# Mutations in a minibinder designed against a pyrin domain-containing protein

The target is a pyrin domain-containing protein from Catarrhini.

Target sequence: MTSPQLEWTLQTLLEQLNEDELKSFKSLLRALPLEDVLQQTRWSEVEEADGKKLAEILIHTSSENWIRSATVTVLEEMNLTELCKMAKAEMLVRPPP

Starting binder sequence: SPLFALIAALAREARRVSRKKGKREARRIRILLRLAMRLARNGNEEAAMRAIRKLERILRSSQ

A model of the two together, with the target as the first chain:
């Protein structure tokens, strides 16, 4: 999956979150070990971001592998079971052998 | 694997510590463990270690 495809997938997932859920996603994301550029220079943008903007910020500040792992982890913690299943199907690369 | 063994050991310690924590901090511990394991399974050892080090700091501060 290329970075533009990952950004689109991430945007699609995040846009399914209501306002309170997006706030919760951001709060949990803050608790993770963020890349320095995100934590130090772009976190203020995250606080005001909608799903589209948040996807852009993450893609430009963090590795794809980190984004995929963090997104699934946060959605699991939020108990968003169907969205988490969708994220696993769309973002995790390895099918079972 | 030494990485997975480390994560397993931290999971055991975290379970003990989480019983003493409030809901917010227990959640933080839980997501760090899950993230570390997922990153390790995906071969991102460096990012897994960053999550592990953050978790260790949290666990140490609760003693």
């Amino acid at each position: 999956m290329t970075s533009p495809q990952l950004e689109w997938t991430l945007q699609t997932l995040l846009e399914q979150l209501n306002e309170d859920e997006l706030k919760s996603f951001k709060s949990l994301l803050r608790a993770l070990p963020l890349e320095d550029v995100l934590q130090q220079t772009r976190w203020s943008e995250v606080e005001e971001a909608d799903g589209k903007k948040l996807a852009e910020i993450l893609i430009h500040t963090s590795s794809e592998n980190w984004i995929r792992s963090a997104t699934v982890t946060v959605l699991e913690e939020m108990n968003l079971t169907e969205l988490c299943k969708m994220a696993k199907a769309e973002m995790l690369v390895r099918p079972p052998p | 694997s030494p990485l997975f063994a480390l994560i397993a050991a931290l999971a055991r310690e975290a379970r003990r510590v989480s019983r003493k924590k409030g809901k917010r901090e227990a959640r933080r511990i839980r997501i760090l463990l899950r993230l570390a394991m997922r990153l390790a399974r995906n071969g991102n050892e460096e990012a897994a270690m960053r999550a592990i080090r953050k978790l260790e700091r949290i666990l140490r501060s609760s003693q």

All structures and effects on binding described here are computed predictions, not measurements.

## 1. R50→I

Binder R50, on helix 3, forms a salt bridge with target E35. With isoleucine in its place, the candidate ranks far worse than the starting design, which remains the running best. No reliable binding mode is predicted. The missing salt bridge need not be the whole cause, since a branched hydrophobic side chain may itself sit poorly beside this acidic target loop.

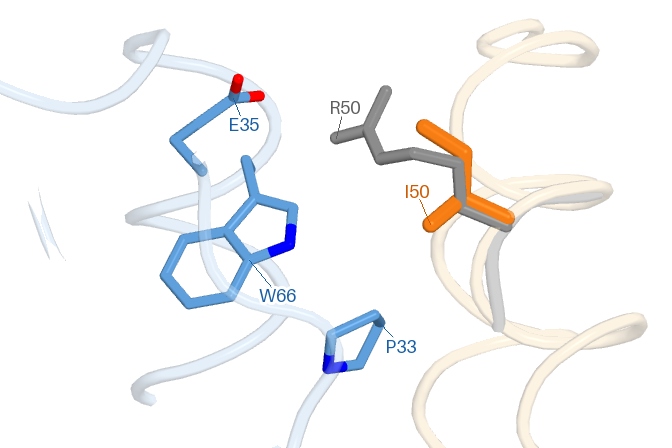
R50→I overlaid on the earlier design's pose, with the old side chain in gray, the new one in orange and target P33, E35 and W66 in blue. These views use one predicted model apiece and draw its polar contacts as dashes; the text goes by what most predictions agree on, which may be fewer bonds.

## 2. R38→H/A47→G/K54→I

On binder helix 2, R38 lies against target S69 and V72, hydrogen-bonds to T73 and pairs with E76. On helix 3, A47 grazes target W66, while K54 rests on target L32 and P33 and hydrogen-bonds to the backbone of A31 and L32. The combination ranks worse and is dropped.

H38 stays in contact but trades the salt bridge to target E76 for a hydrogen bond, G47 has no lasting contact, and I54 retains only target P33. Losing the lysine's backbone bonds is a plausible cost, although the mutations cannot be separated.

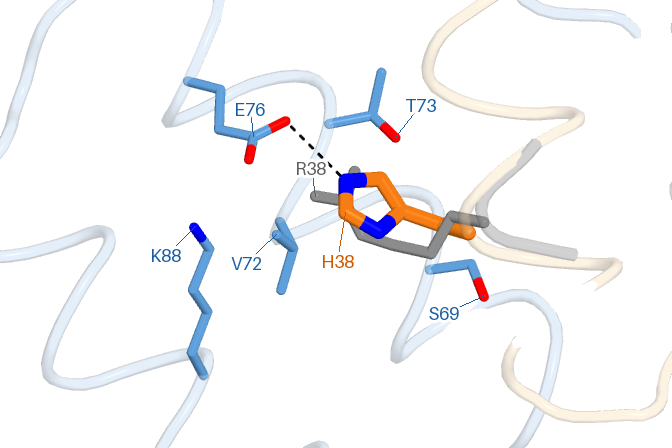
R38→H beside target S69, V72, T73, E76 and K88.

## 3. R28→Y/I31→A/L39→Y

Along binder helix 2, R28 touches target A31, I31 sits against target L28, L32 and E77, and L39 meets target W66 and S69. These mutations are expected to hurt greatly and are not kept. The binder can no longer be placed with confidence. Alanine may leave a gap beside the target leucines, or the tyrosines may crowd the interface.

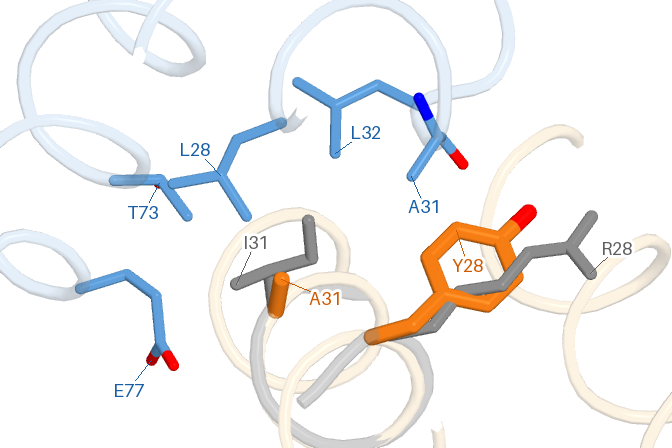
R28→Y/I31→A overlaid on the earlier pose, near target L28, A31, L32, T73 and E77.

## 4. K54→W

Binder K54 lies along target L32 and P33 and hydrogen-bonds to the backbone of target A31 and L32. Tryptophan here ranks far worse, so lysine stays. The predicted arrangement is uncertain, but a rigid indole probably cannot reproduce the way a slender, flexible lysine brings its amine to the backbone carbonyls.

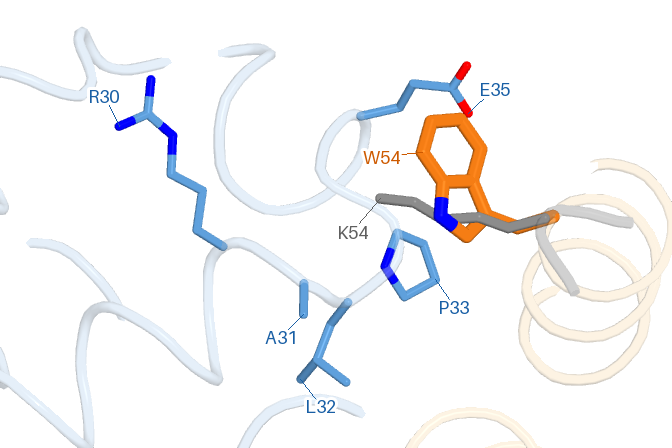
K54→W beside target R30, A31, L32, P33 and E35.

## 5. L35→F

Binder L35, on helix 2, nestles among target L32, P33, S69 and A70. The phenylalanine candidate ranks better and becomes the running best. F35 keeps those neighbors and also reaches target W66 and T73, suggesting that the larger ring fills this mostly nonpolar site more completely. The gain comes even though binder R50 loses its salt bridge to target E35.

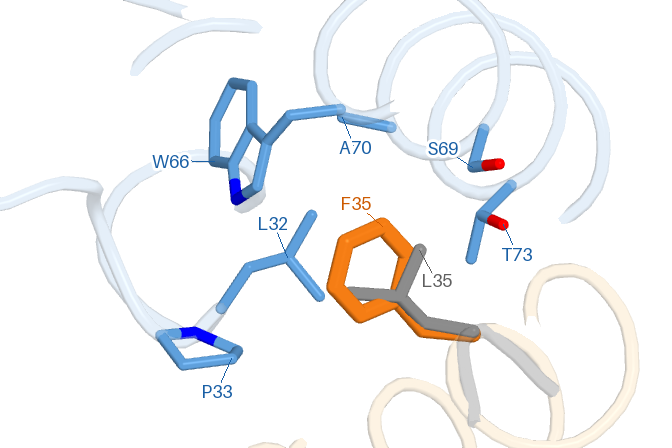
L35→F among target L32, P33, W66, S69, A70 and T73.

## 6. F35→I

Isoleucine replaces binder F35, which spans target L32, P33, W66, S69, A70 and T73. The result ranks far worse, and phenylalanine is retained. I35 reaches only target L32, S69 and A70, so its shorter, β-branched shape appears to fit poorly. Polar links return from binder N42 to target S69 and from binder R50 to target E35, but they do not make up the difference.

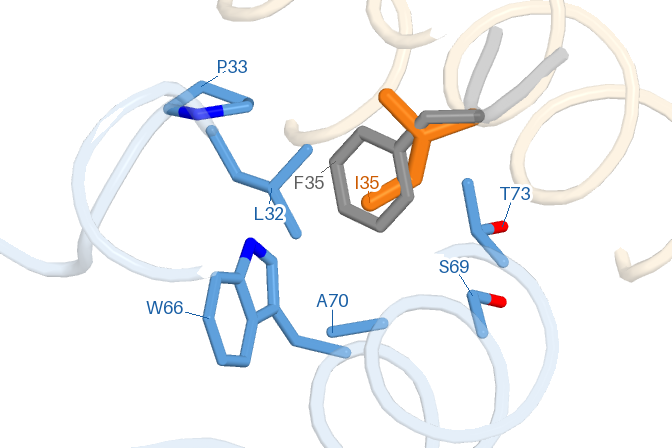
F35→I among target L32, P33, W66, S69, A70 and T73.

## 7. F35→V/N44→K

Binder F35 occupies the site around target P33, W66 and A70, while N44, in the loop after binder helix 2, leans on target N65. This pair ranks far worse and is discarded. No dependable complex emerges. Valine plausibly underfills the site, as isoleucine seems to, though the added positive charge may also contribute.

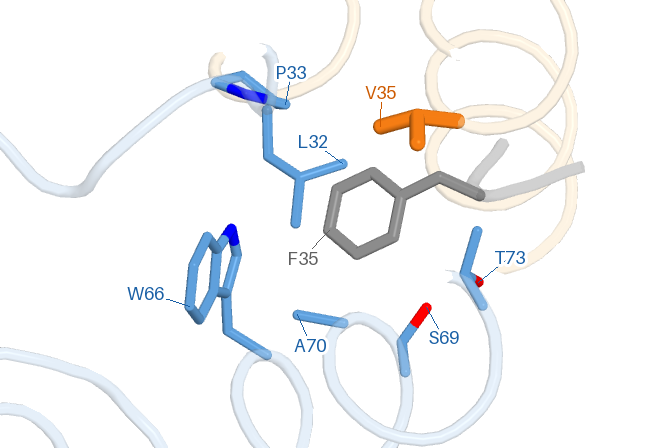
F35→V with target L32, P33, W66, S69, A70 and T73.

## 8. I31→L/A47→H

Binder I31 contacts target L28, L32 and E77, whereas binder A47 has no persistent partner in the running best. Together the mutations are expected to help, and both are carried forward.

L31 keeps the isoleucine's contacts and extends to target T73 and V74. H47 lies against target E35 and W66 and hydrogen-bonds to that glutamate. A better-fitting aliphatic shape, a new attachment from helix 3, or both could account for the gain.

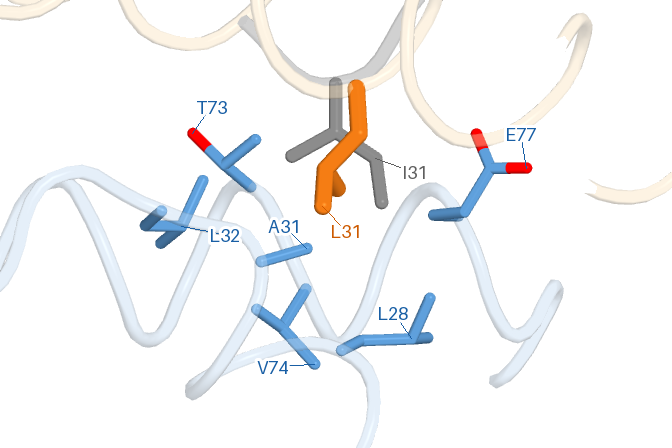
I31→L beside target L28, A31, L32, T73, V74 and E77.

## 9. L6→R

Binder L6 belongs to helix 1 and makes no sustained contact with the target. With arginine there, the ranking is about the same and the running best keeps its leucine. R6 also finds no partner, which probably explains why so large a chemical change has so little effect.

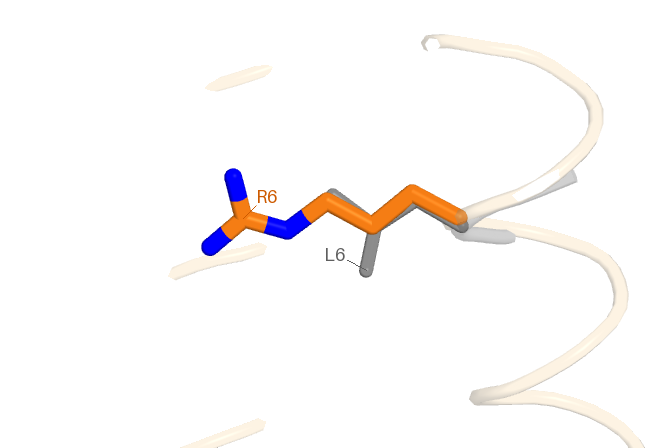
L6→R, with no target residue near enough to be drawn.

## 10. N44→D

The binder's loop residue N44 now only brushes target N65. Aspartate ranks better and joins the running best. D44 touches the same residue just as lightly, so the contacts do not explain the improvement. An effect on the loop's shape or on the binder's strongly positive charge is possible but speculative.

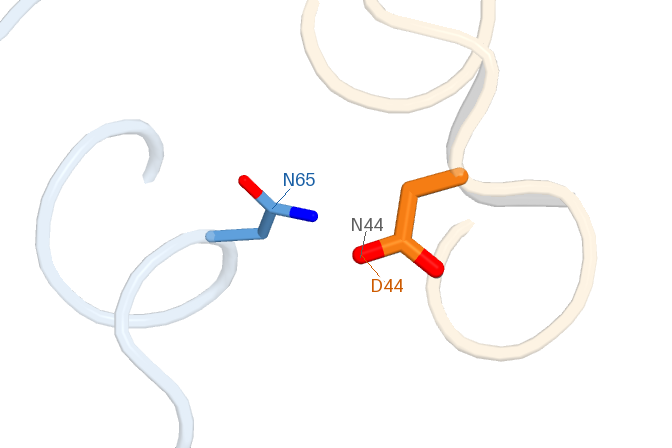
N44→D next to target N65.

## 11. R27→Q/L32→N/I52→V

On binder helix 2, R27 lies against target L28 and forms a salt bridge with E77, and binder L32 touches the target's own L32. Binder I52, on helix 3, has no regular target contact. The candidate ranks better, and all three mutations are adopted.

Q27 keeps the same neighbors, with a hydrogen bond to target E77 replacing the salt bridge. N32 hydrogen-bonds to the backbone of target A31, V52 stays out of contact, and binder A51 loses its contact with target P33. The new backbone bond may help, as may less crowding of positive charge near binder R30 and R34, but no single mutation can be credited.

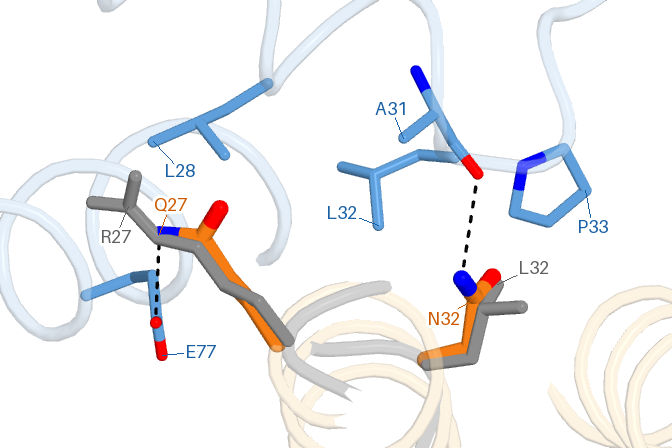
R27→Q/L32→N beside target L28, A31, L32, P33 and E77.

## 12. R38→L

Binder R38 rests on target S69 and V72 and bonds with T73 and E76, but also lies near the positively charged target K88. Leucine leaves the ranking essentially unchanged and is not adopted. L38 touches target S69, V72 and L92, while binder L31 loses contact with target V74. New hydrophobic contact and relief from charge repulsion may roughly offset the lost hydrogen bond and salt bridge.

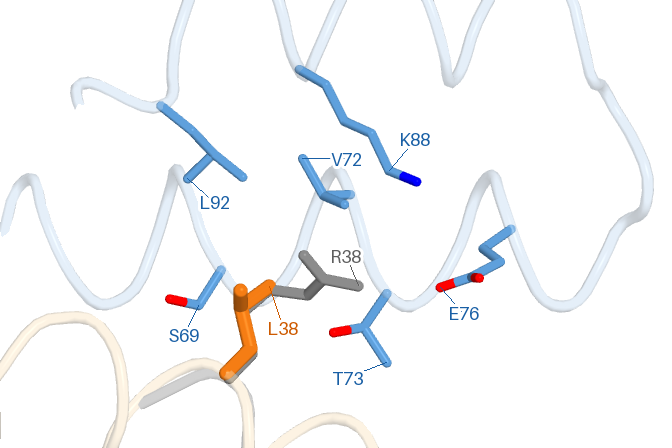
R38→L with target S69, V72, T73, E76, K88 and L92.

## 13. R34→Y/L39→R

Both positions lie on binder helix 2, where R34 forms a salt bridge with target E77 and L39 touches target S69. The mutations are expected to hurt severely, and neither is kept. The prediction settles on no clear binding mode. Either the lost charge pair or a long, charged side chain forced against the target helix could be responsible.

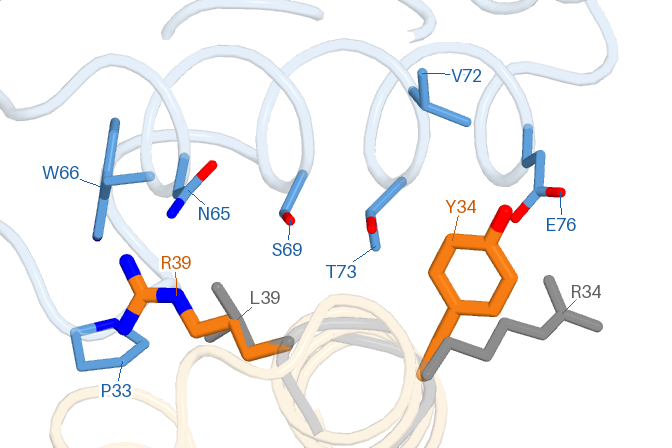
R34→Y/L39→R overlaid on the earlier pose, near target N65, W66, S69, V72, T73 and E76.

## 14. R41→E/N42→A/R50→A

Near the end of binder helix 2, R41 has no stable partner and N42 hydrogen-bonds to target S69. Binder R50 now forms salt bridges with target E35 and D36 and bonds to the backbone of L34. The candidate ranks about level with the running best, which stands.

Binder E41 and A42 make no lasting contacts, A50 just grazes target P33, and binder D44 gains a hydrogen bond to target N65. The lost polar links seem dispensable in this design, perhaps because water competes for them or because the other changes compensate.

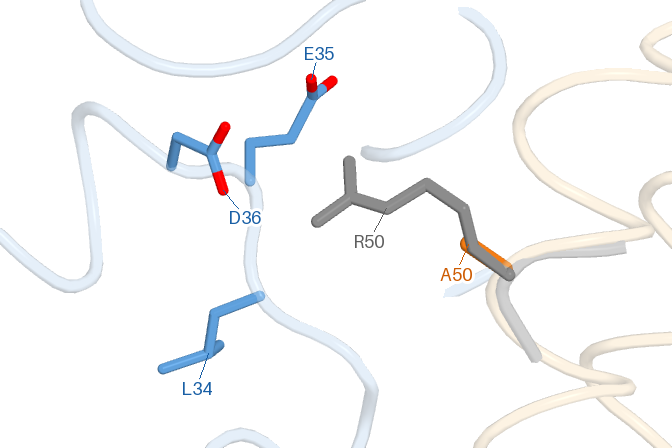
R50→A beside target L34, E35 and D36.

## 15. F35→H/D44→N/K54→R

Binder F35 sits between the target's L32–P33 loop and the helix bearing W66. Binder D44 skims target N65, and K54 bonds to the backbone of target A31 and L32. This set ranks far worse and is rejected.

H35 forms hydrogen bonds to target W66 and S69 but misses T73, N44 rests on target N65, and R54 keeps target A31 and P33 while losing L32. Elsewhere, binder H47 gains a bond to target S63, binder L31 loses target L32 and V74, and binder N42 releases target S69. The new hydrogen bonds apparently cannot replace the lost nonpolar contacts and backbone bond, although each mutation's share is unknown.

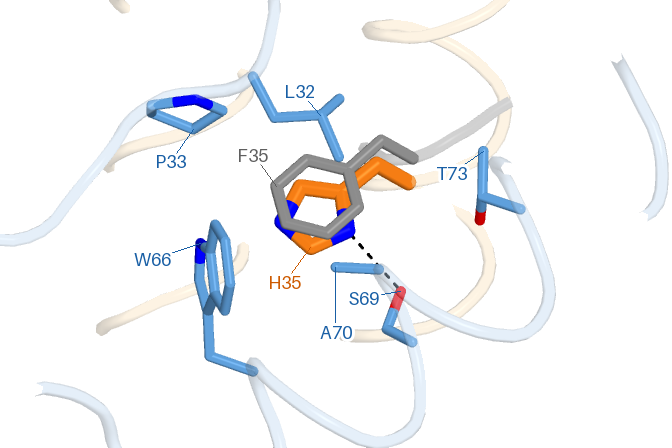
F35→H among target L32, P33, W66, S69, A70 and T73.

## 16. L39→D

In the running best, binder L39 contacts only target S69. Aspartate at this position ranks far worse, so leucine remains. The modelled complex is too uncertain to show new contacts. Position 39 lies one helical turn from binder F35, and a charge there may be costly to shield from water at the edge of the nonpolar patch.

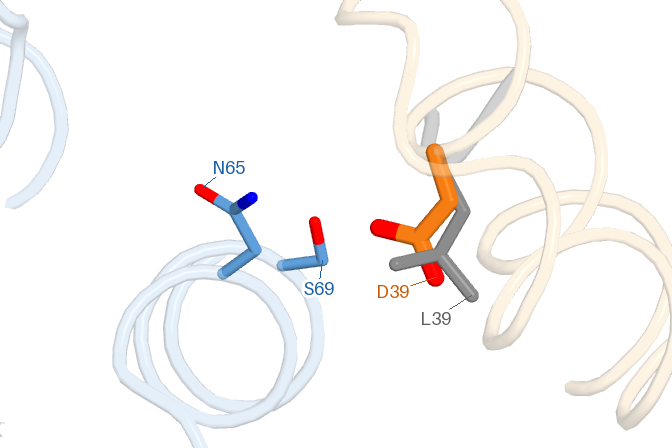
L39→D overlaid on the earlier pose, near target N65 and S69.

## 17. F35→E/R38→W/H47→I

Binder F35 fills the site lined by target L32, P33, W66 and A70. Binder R38 bonds with target T73 and E76, and H47 engages target E35 and W66. Changing all three ranks far worse and leaves the running best in place. No trustworthy placement is found. Burying a carboxylate in the phenylalanine's site is a likely penalty, and the bulky tryptophan or the lost histidine bond may add to it.

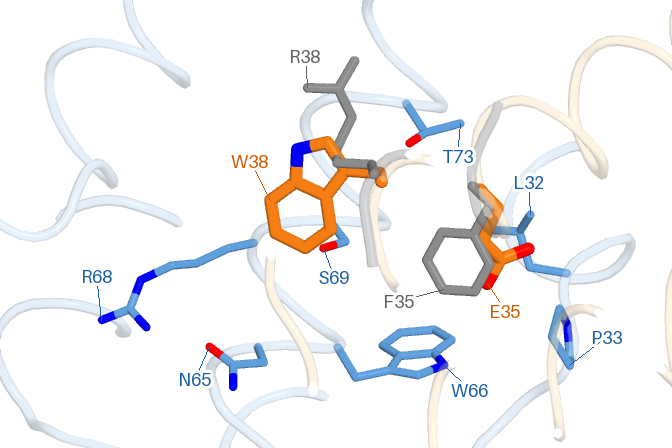
F35→E/R38→W overlaid on the earlier pose, near target L32, P33, W66, R68, S69 and T73.

## Final design and what the predictions favor

The overall best is candidate 11, which carries R27→Q/I31→L/L32→N/L35→F/N44→D/A47→H/I52→V. It ranks far better than the starting design, and its interface is predicted with confidence.

Final binder sequence: SPLFALIAALAREARRVSRKKGKREAQRIRLNLRFAMRLARNGDEEHAMRAVRKLERILRSSQ

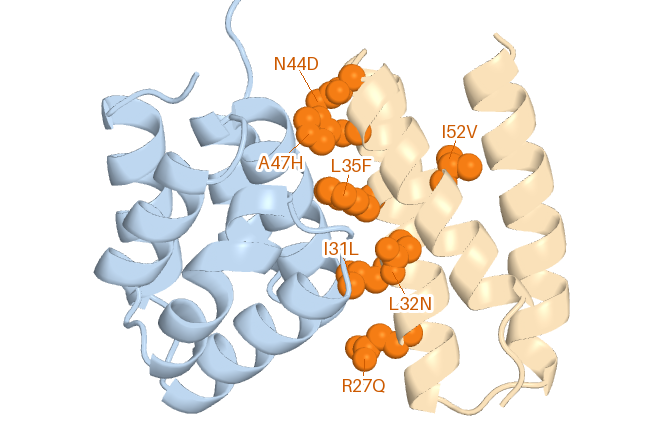
The final complex, with the target in pale blue, the binder in pale orange and side chains that differ from the start as orange spheres.

The predictions favor a hydrophobic center on binder helix 2. The clearest preference is for phenylalanine at position 35, spanning the target's L32–P33 loop and its helix from W66 to T73. Leucine ranks lower there, isoleucine far lower, and valine, histidine and glutamate appear only in combinations that rank far worse. On either side, the favored design has leucine at 31, against target L28, L32 and V74, and leucine at 39, where both candidates that introduce a charge fare badly.

Around this center, the predictions favor polar side chains that reach the target's backbone and acidic residues. Binder K54 bonds to the backbone of target A31 and L32, and every candidate replacing it ranks lower, although only tryptophan is tested alone. Binder Q27, R30 and R34 surround target E77, binder N32 bonds to the backbone of target A31, and binder H47 meets target E35 and W66. Support for Q27, L31, N32 and H47 comes only from combined mutations, whereas aspartate at 44 helps on its own for no evident structural reason.

Binder positions 6, 38, 41 and 42 tolerate at least some change, and position 50 accepts alanine in a late combination despite faring badly with isoleucine at the start. The changes the predictions most disfavor are those that underfill the site around position 35, put charge into the hydrophobic center or place a bulky ring at position 54.